Mutating a nanobody against a clostridial DUF3846 protein

The target was a DUF3846 domain-containing protein from Clostridia, possibly a single domain of a longer chain. The binding site comprised a short helix, the loop following it and neighbouring strands rich in hydrophobic side chains.

Target sequence: MNTYEVTITETLERKIEVEAESVEEAQRRVKEGWENSDYILLPDDFSDVNFSTKEIGNQKIKVVLLEPGKIARTAEIGTSLKDLQEIVDGYIETAHFFDEPVCLVCNEEGKVRELPINRGIYDKNKKLIDVIVGTAFICDCSGEEFGSLSDEQIKKYTKELMYPEKFYFNGNEIVGKKFNPNNREHER

Starting nanobody: QVQLVESGGGLVQAGGSLRLSCAASGRTSSIIAMGWFRQAPGKEREFVAAIIYLLDSSYYADSVKGRFTISRDNAKNTVYLQMNSLKPEDTAVYYCAAATEFYGTASDEDSYNYWGQGTQVTVSS

Modelled complex:
């Protein structure tokens, strides 16, 4: 059982005869009359009806999409459970690592399923605390459902998370190093 | 900066077991992942097993799950591949690999930047 939105568009037409010095003046006079409610089209003016249908129940939200090995991008995604699970390729997991009600959503079983390394998760002190694997996205989570990021948030998180990361030992701990996947040095 | 030497290969009958070792030397403290790949004659090199320290996880190719076990001895900078229930199709040169930078997946050859010379494993029927 699916939900659909059906838009019913009725066309009402009435022909008005006016005397004027030009085509433009005639149209202007009728338009002004219509704006002033001198002409109110009624059901008897019906000329045609059109039906357009779309499936609903999949409201789209604007997010920052993080794909392994790719630069971050803005995307509009559906919010049904099926839509979200298709994006992360499995069951979803939500993480709250930001100073505002913004969530990172990723695959709950990504490490067990060997999904590819994406980016690191850092605490308030910029210390690496975990690693995201597989495709993930950033969205608003201030309400009961996932929502769209504002344009300001899109800019912020796209910039902060723009590049995928490589991980290495710097002598003391494992750290992430951002890399541009379009750089020729990376391809070697 | 990192050198890898495999050992433990040889001839074994089907159903038997072997244990491969990969000893790392040089700047071993920079190693963040180690794995095993194998190549049979006329075939492309394929993933066998890996330990990814970053993820604290071990991964296995489907063809060896349940039969092979990868393990590490941190004190000796050595990684082992215990191969049980060997089959003739396991016959190959086995290569040890290490990564000092890691992204992607454990099964991708391009994730590893150091390689050993290989050790022959032959499983007779």
């Amino acid at each position: 059982m699916n939900t659909y939105e059906v838009t019913i568009t009725e066309t009402l037409e009435r022909k008005i005869e006016v005397e004027a010095e030009s085509v433009e003046e005639a149209q202007r006079r009728v338009k002004e009359g219509w704006e002033n409610s001198d002409y109110i089209l009624l059901p008897d003016d019906f000329s045609d009806v059109n039906f357009s249908t779309k499936e609903i129940g999949n409201q789209k939200i604007k997010v920052v999409l993080l794909e392994p090995g790719k630069i971050a991008r803005t995307a509009e995604i559906g919010t049904s459970l099926k839509d979200l699970q298709e994006i992360v390729d499995g069951y979803i997991e939500t993480a709250h690592f930001f100073d505002e009600p913004v969530c990172l959503v990723c695959n709950e079983e990504g490490k067990v399923r060997e999904l590819p390394i994406n980016r690191g998760i850092y605490d308030k002190n910029k210390k690496l605390i975990d690693v995201i694997v597989g495709t993930a996205f950033i969205c608003d989570c201030s309400g009961e459902e996932f929502g769209s990021l504002s344009d300001e948030q899109i800019k912020k998180y796209t910039k902060e998370l723009m590049y995928p990361e490589k991980f290495y030992f710097n002598g003391n701990e494992i750290v992430g190093k951002k890399f541009n996947p379009n750089n020729r040095e990376h391809e070697r | 900066q990192v050198q890898l030497v495999e050992s433990g290969g040889g001839l074994v009958q089907a159903g038997g077991s072997l244990r491969l070792s990969c000893a790392a030397s040089g700047r071993t403290s920079s190693i963040i992942a180690m794995g095993w790949f194998r190549q049979a004659p006329g075939k492309e090199r394929e993933f066998v097993a890996a330990i990814i320290y970053l993820l604290d996880s071990s991964y296995y190719a489907d063809s060896v799950k349940g039969r092979f076990t990868i393990s590490r001895d941190n004190a000796k900078n050595t990684v082992y591949l215990q191969m049980n229930s060997l089959k003739p199709e396991d016959t190959a040169v086995y290569y040890c690999a290490a990564a000092t930078e890691f992204y992607g997946t454990a099964s991708d050859e391009d994730s590893y930047n150091y390689w050993g010379q290989g050790t022959q494993v032959t499983v007779s029927s």

Residues are numbered sequentially along each chain, not by an antibody scheme. All structures and binding outcomes described here were computed rather than measured. Mutations were always in the binder, and each mutant was built from and compared with the reference, the best design up to that point.

The first mutation was S107E, in CDR3, where the serine hydrogen-bonded to target Glu114 through both backbone and side chain. Here the mutation lowered predicted binding. No reliable complex emerged, perhaps because a hydroxyl suited to Glu114 had become a like charge.

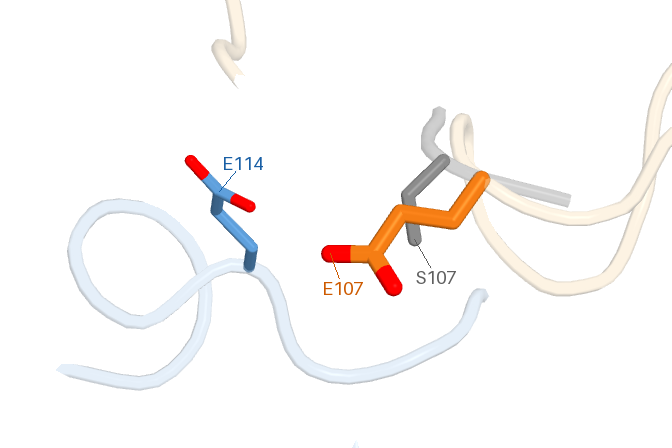
S107E beside Glu114, with the old side chain gray, the new one orange and target residues blue. The close-ups each come from a single predicted structure, whose polar contacts are dashed; the description keeps to bonds found in a majority of the models.

Y59F, F102W and G104N were made together. In CDR2, Tyr59 touched target Glu114 and hydrogen-bonded to the Lys111 backbone. In CDR3, Phe102 lay against target Ile117 and formed a backbone hydrogen bond with Phe167, while Gly104 formed one with Ile117. With these mutations, the binder was expected to bind far less tightly. Its placement was uncertain, and either the lost hydroxyl or the added bulk could have been responsible.

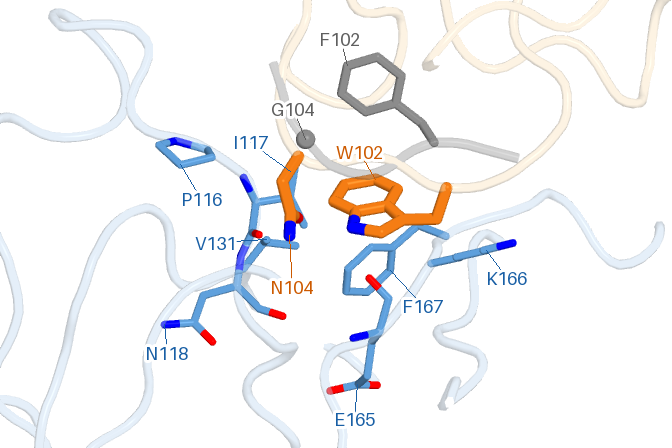
F102W and G104N, overlaid on the earlier pose, near target Pro116, Ile117 and Phe167.

Another mutant combined S29G, Y103I and T105V. Ser29, in CDR1, grazed target Phe169, Tyr103 rested against Lys166 and Phe179, and Thr105 against Glu114 and Pro116. For predicted binding, the combination was strongly detrimental. No convincing pose remained; losing the broad ring at 103 was a plausible but unisolated cause.

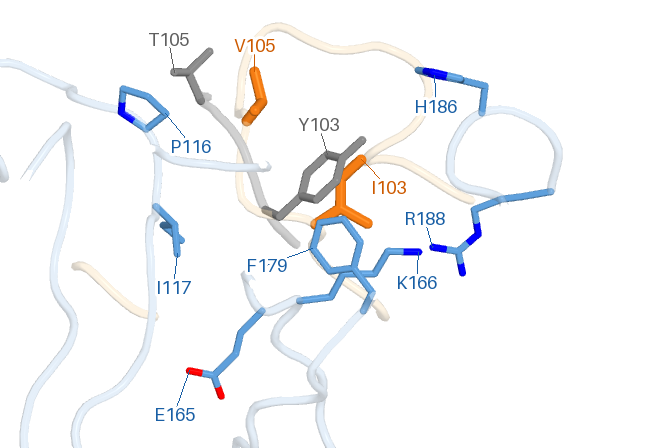
Y103I and T105V near target Pro116, Lys166 and Phe179.

L55R replaced a CDR2 leucine that contacted target Lys111 and Val131. Computed binding after this mutation was greatly reduced, and the binder could not be placed with confidence. Arginine probably fitted poorly between a hydrophobic valine and another positive charge.

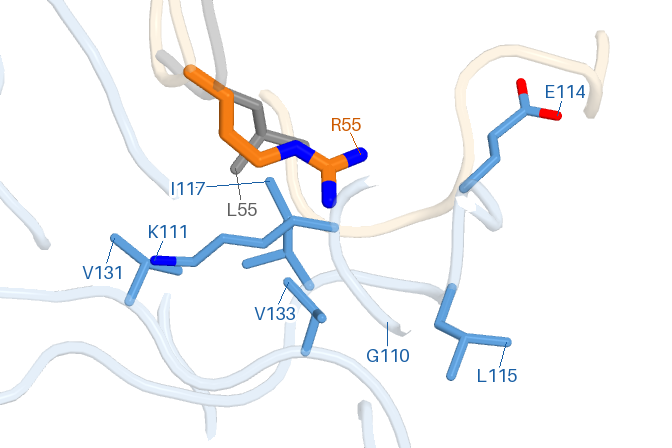
L55R among target Lys111, Val131 and Val133.

L54P, L55F and Y59F altered the same leucine, the tyrosine bonded to target Lys111, and Leu54, which sat against target Val131, Phe167 and Ile174. This binder was predicted to underperform the reference by a wide margin and had no dependable pose. Proline may have distorted the loop, though the added ring and missing hydroxyl were also suspects.

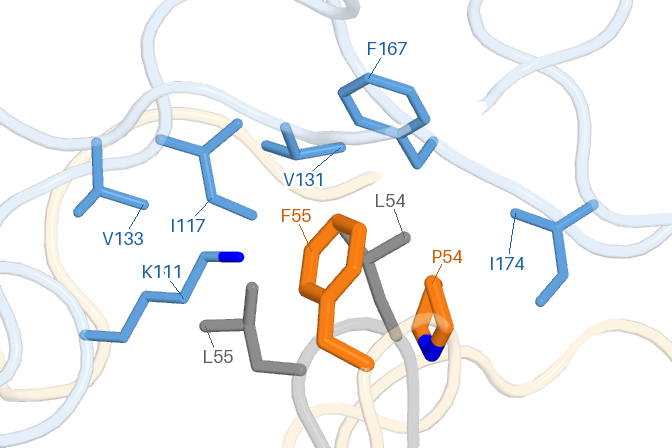
L54P and L55F near target Lys111, Val131, Phe167 and Ile174.

S29T added a methyl group to the serine that brushed target Phe169. Here the mutation kept predicted binding about steady. Threonine made the same marginal contact, suggesting that little depended on it.

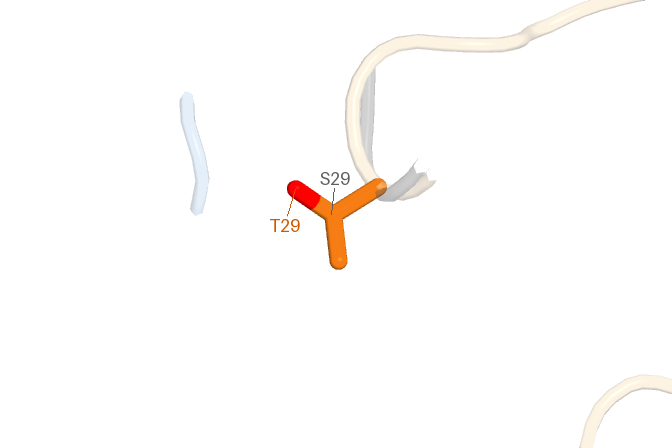
S29T, with no target residue close enough to be drawn.

F102W was then made alone, enlarging the ring that lay against target Ile117 beside the backbone bond to Phe167. With it, the binder was expected to bind much less tightly. No trustworthy complex was obtained, perhaps because the indole crowded that backbone pairing. This mutation could have sufficed to explain the earlier triple mutant containing it.

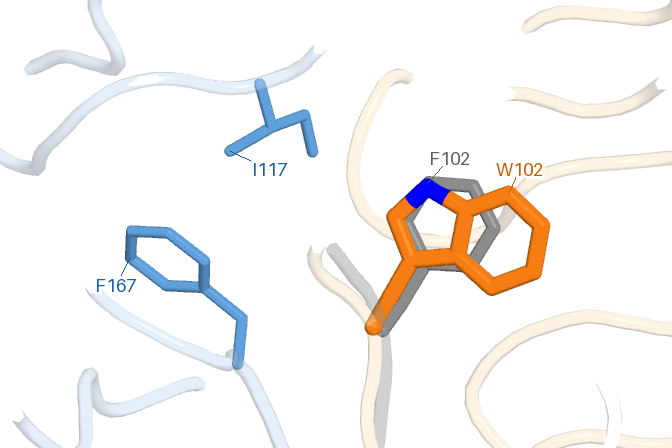
F102W beside target Ile117 and Phe167.

M34S, L54V and D110Y changed two residues without stable target contacts, along with the leucine touching target Val131, Phe167 and Ile174. For predicted binding, the set was beneficial, and it became the reference. Val54 kept Phe167 and Ile174 but lost Val131, while binder Ile32 gained target Phe169 and binder Ala106 settled against Glu114. Ser34 and Tyr110 made no lasting contact. The shorter valine may have let the loops seat better, although no mutation was isolated.

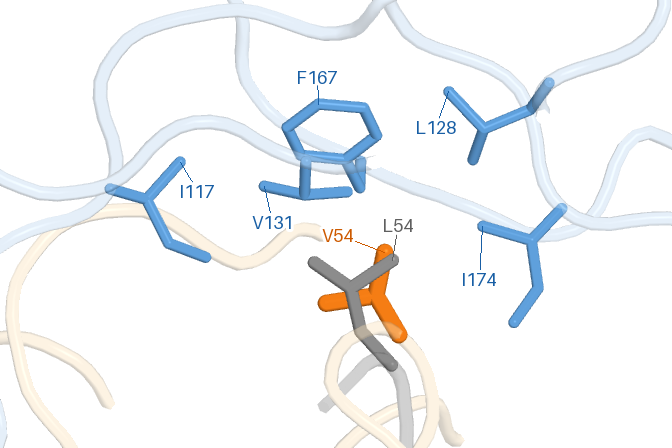
L54V among target Val131, Phe167 and Ile174.

V54L, G104Y and S107Y restored leucine where valine touched target Phe167 and Ile174, and replaced residues hydrogen-bonded to Ile117 and Glu114. Modelled binding afterwards was sharply reduced, with no well-defined pose. Since leucine had been accommodated before, the bulky tyrosines were the likelier cause.

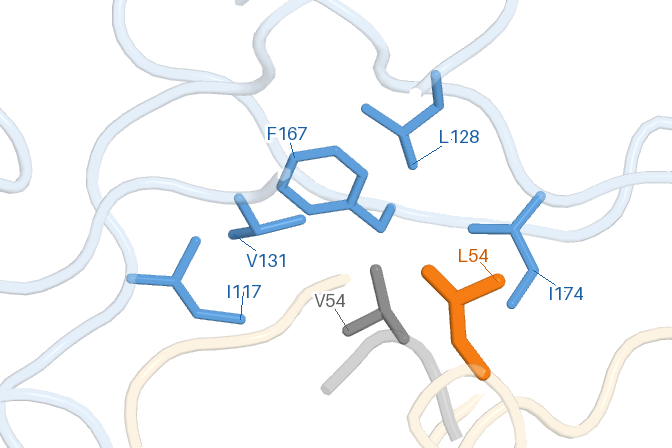
V54L, overlaid on the earlier pose, near target Val131, Phe167 and Ile174.

V54I lengthened the valine lying against target Phe167 and Ile174. This binder was predicted to underperform the reference. Ile54 additionally reached target Val131, and binder Leu55 gained Lys111 and Val133 but lost Ile117, while binder Ile32 lost Tyr168 and Phe169. The extra carbon apparently improved local packing at the expense of neighbouring contacts.

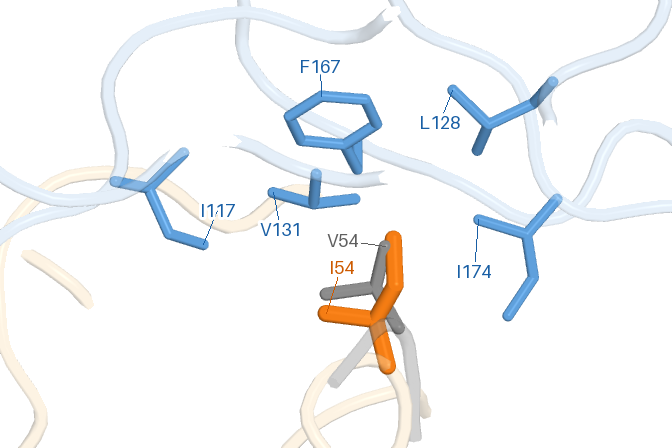
V54I among target Ile117, Val131, Phe167 and Ile174.

I52F changed a CDR2 residue with no persistent target contact. Here the mutation lowered predicted binding severely, leaving the pose unresolved. The contacts did not explain this, though the ring may have disturbed the binder's own loops.

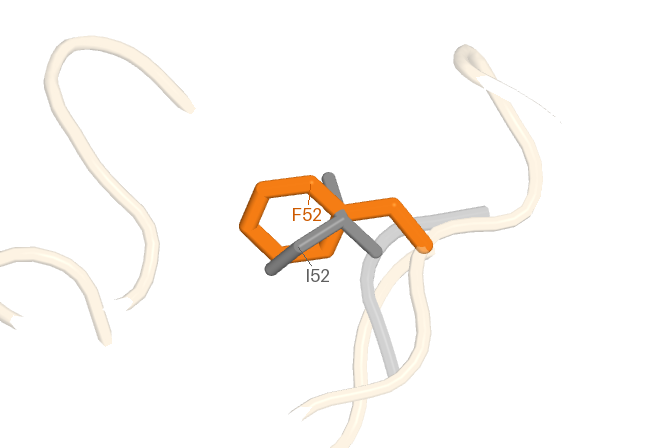
I52F, with no target residue near enough to be shown.

A106S added a hydroxyl to the alanine that touched target Glu114 and bonded to it through the backbone. With this mutation, the binder was expected to bind more tightly, and it became the reference. Ser106 kept the backbone bond and added one from its side chain, while binder Ser107 lost its bonds to Glu114 and binder Tyr110 reached target Arg188. Position 106 may have offered a better angle on the carboxylate in this design.

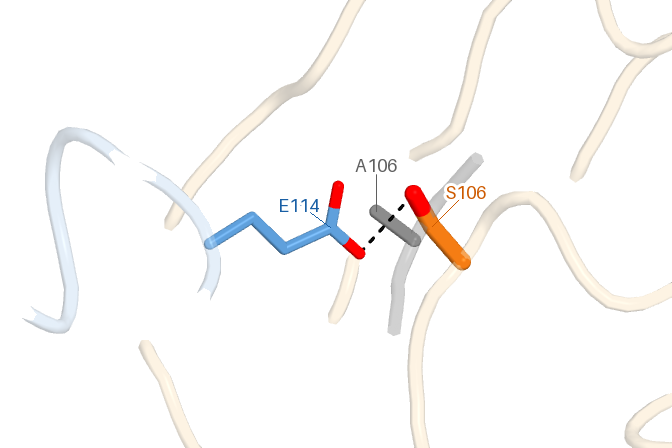
A106S beside target Glu114.

T105N, S106Q and S111R changed the threonine against target Glu114 and Pro116, the serine bonded to Glu114, and a serine without stable contact. For predicted binding, they were strongly detrimental. Asn105 bonded to the Glu114 backbone but left Pro116, Gln106 touched Glu114 without hydrogen-bonding, and Arg111 remained unengaged. The longer amides seemed ill-suited to gripping this loop.

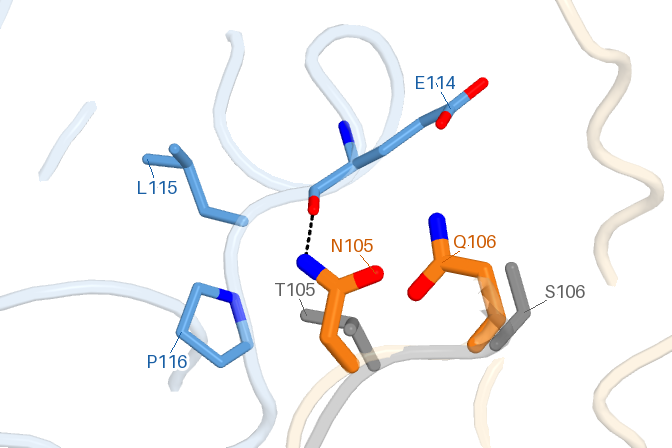
T105N and S106Q beside target Glu114, Leu115 and Pro116.

I32A, I52N and F102I were combined. Ile32 contacted target Phe167, Tyr168, Phe169 and Ile174, Ile52 had no regular partner, and Phe102 met Ile117 and the Phe167 backbone. Predicted binding after these mutations was improved, and all three were carried forward. Asn52 hydrogen-bonded to target Glu114, Ile102 preserved the phenylalanine's contacts, and Ala32 only skimmed the aromatic residues. Binder Tyr53 gained Phe169, Val54 exchanged Ile174 for Val131, and Leu55 lost Ile117 and Val131. The new hydrogen bond may have helped, but credit could not be divided.

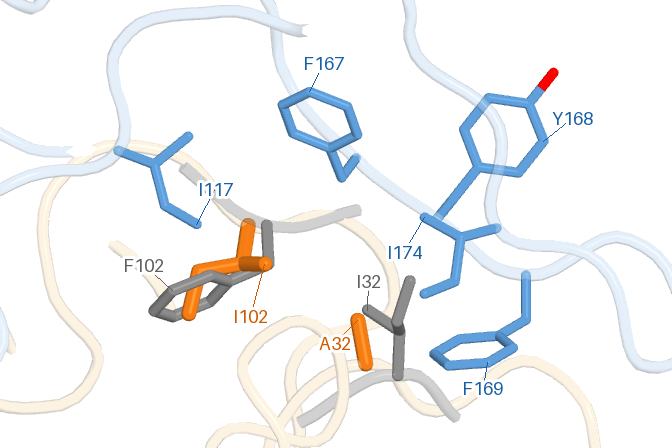
F102I and I32A near target Ile117, Phe167, Tyr168, Phe169 and Ile174.

Y53F, V54Y and I102V altered residues touching, respectively, target Phe169, Val131 with Phe167, and Ile117 with the Phe167 backbone. This binder was predicted to fall far short of the reference and lacked a credible pose. Tyrosine was probably too large at 54, where even isoleucine had been unfavourable, though the other mutations may have contributed.

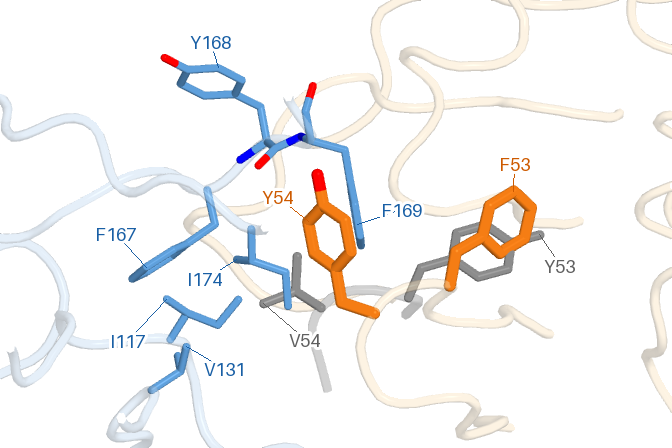
V54Y and Y53F, overlaid on the earlier pose, near target Val131, Phe167 and Phe169.

S106A removed the hydroxyl bonded to target Glu114. Here the reversion kept predicted binding roughly steady, and the reference retained serine. Ala106 kept the backbone bond, binder Ser107 regained its bonds to Glu114, and Asn52 lost its own; contact with target Val131 passed from Val54 to Leu55. The neighbouring serine apparently compensated, so the earlier advantage of Ser106 seemed to depend on context.

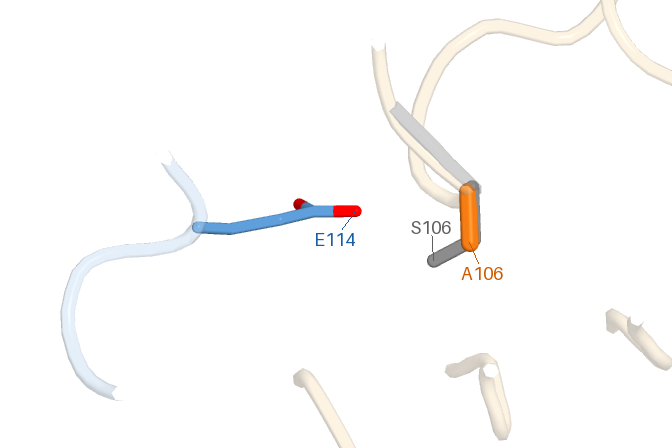
S106A beside target Glu114.

V54G, I102L and S106Y changed the valine against target Val131 and Phe167, the isoleucine against Ile117, and the serine bonded to Glu114. With these mutations, the binder was expected to bind far less tightly, and no secure pose was found. Glycine may have left a cavity and tyrosine may have crowded Glu114, but neither was tested alone.

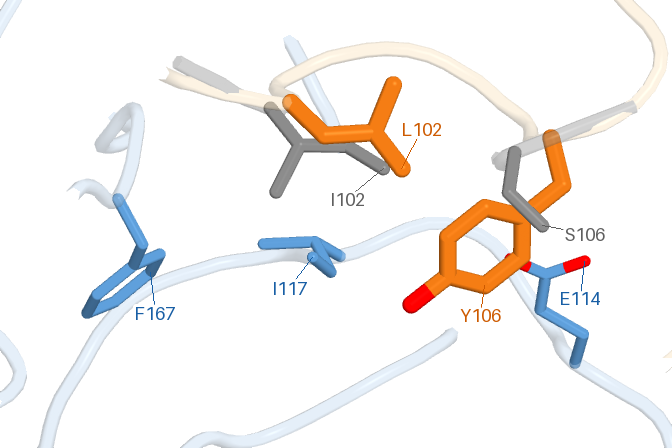
I102L and S106Y, overlaid on the earlier pose, near target Glu114, Ile117 and Phe167.

The best design carried I32A, M34S, I52N, L54V, F102I, A106S and D110Y. It had a confidently modelled interface and was predicted to bind far better than the starting nanobody.

Final sequence: QVQLVESGGGLVQAGGSLRLSCAASGRTSSIAASGWFRQAPGKEREFVAAINYVLDSSYYADSVKGRFTISRDNAKNTVYLQMNSLKPEDTAVYYCAAATEIYGTSSDEYSYNYWGQGTQVTVSS

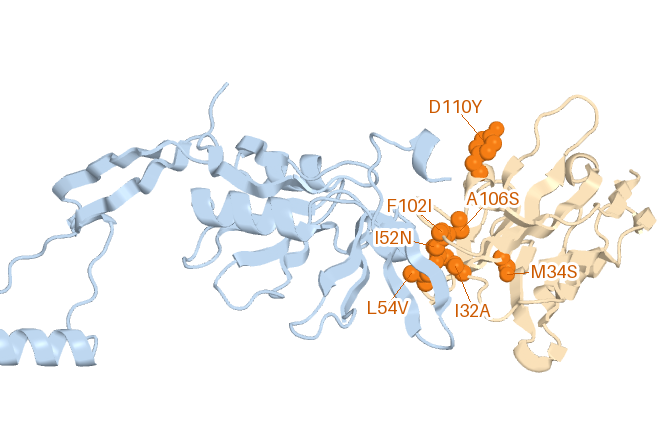
The final complex, with the target pale blue, the binder pale orange and side chains differing from the start as orange spheres.

The predictions favoured a CDR3 whose backbone paired with target Phe167 and Ile117, through a moderately sized hydrophobic residue at 102 and glycine at 104. Around these, Tyr103 covered target Lys166 and Phe179, Thr105 met Pro116, and Glu101 formed a salt bridge with Lys177, although none was varied alone. Target Glu114 was best served by small neutral hydrogen-bond donors, such as Asn52 and serine at 106 or 107. In CDR2, the favoured arrangement placed Tyr53 against target Phe169, a compact valine at 54 against Val131 and Phe167, leucine at 55 against Lys111 and Val133, and Tyr59 bonded to the Lys111 backbone. The predictions argued against glutamate at 107, arginine at 55, phenylalanine at 52, tryptophan at 102 and isoleucine at 54, and, less certainly, against bulky replacements at 104 to 107.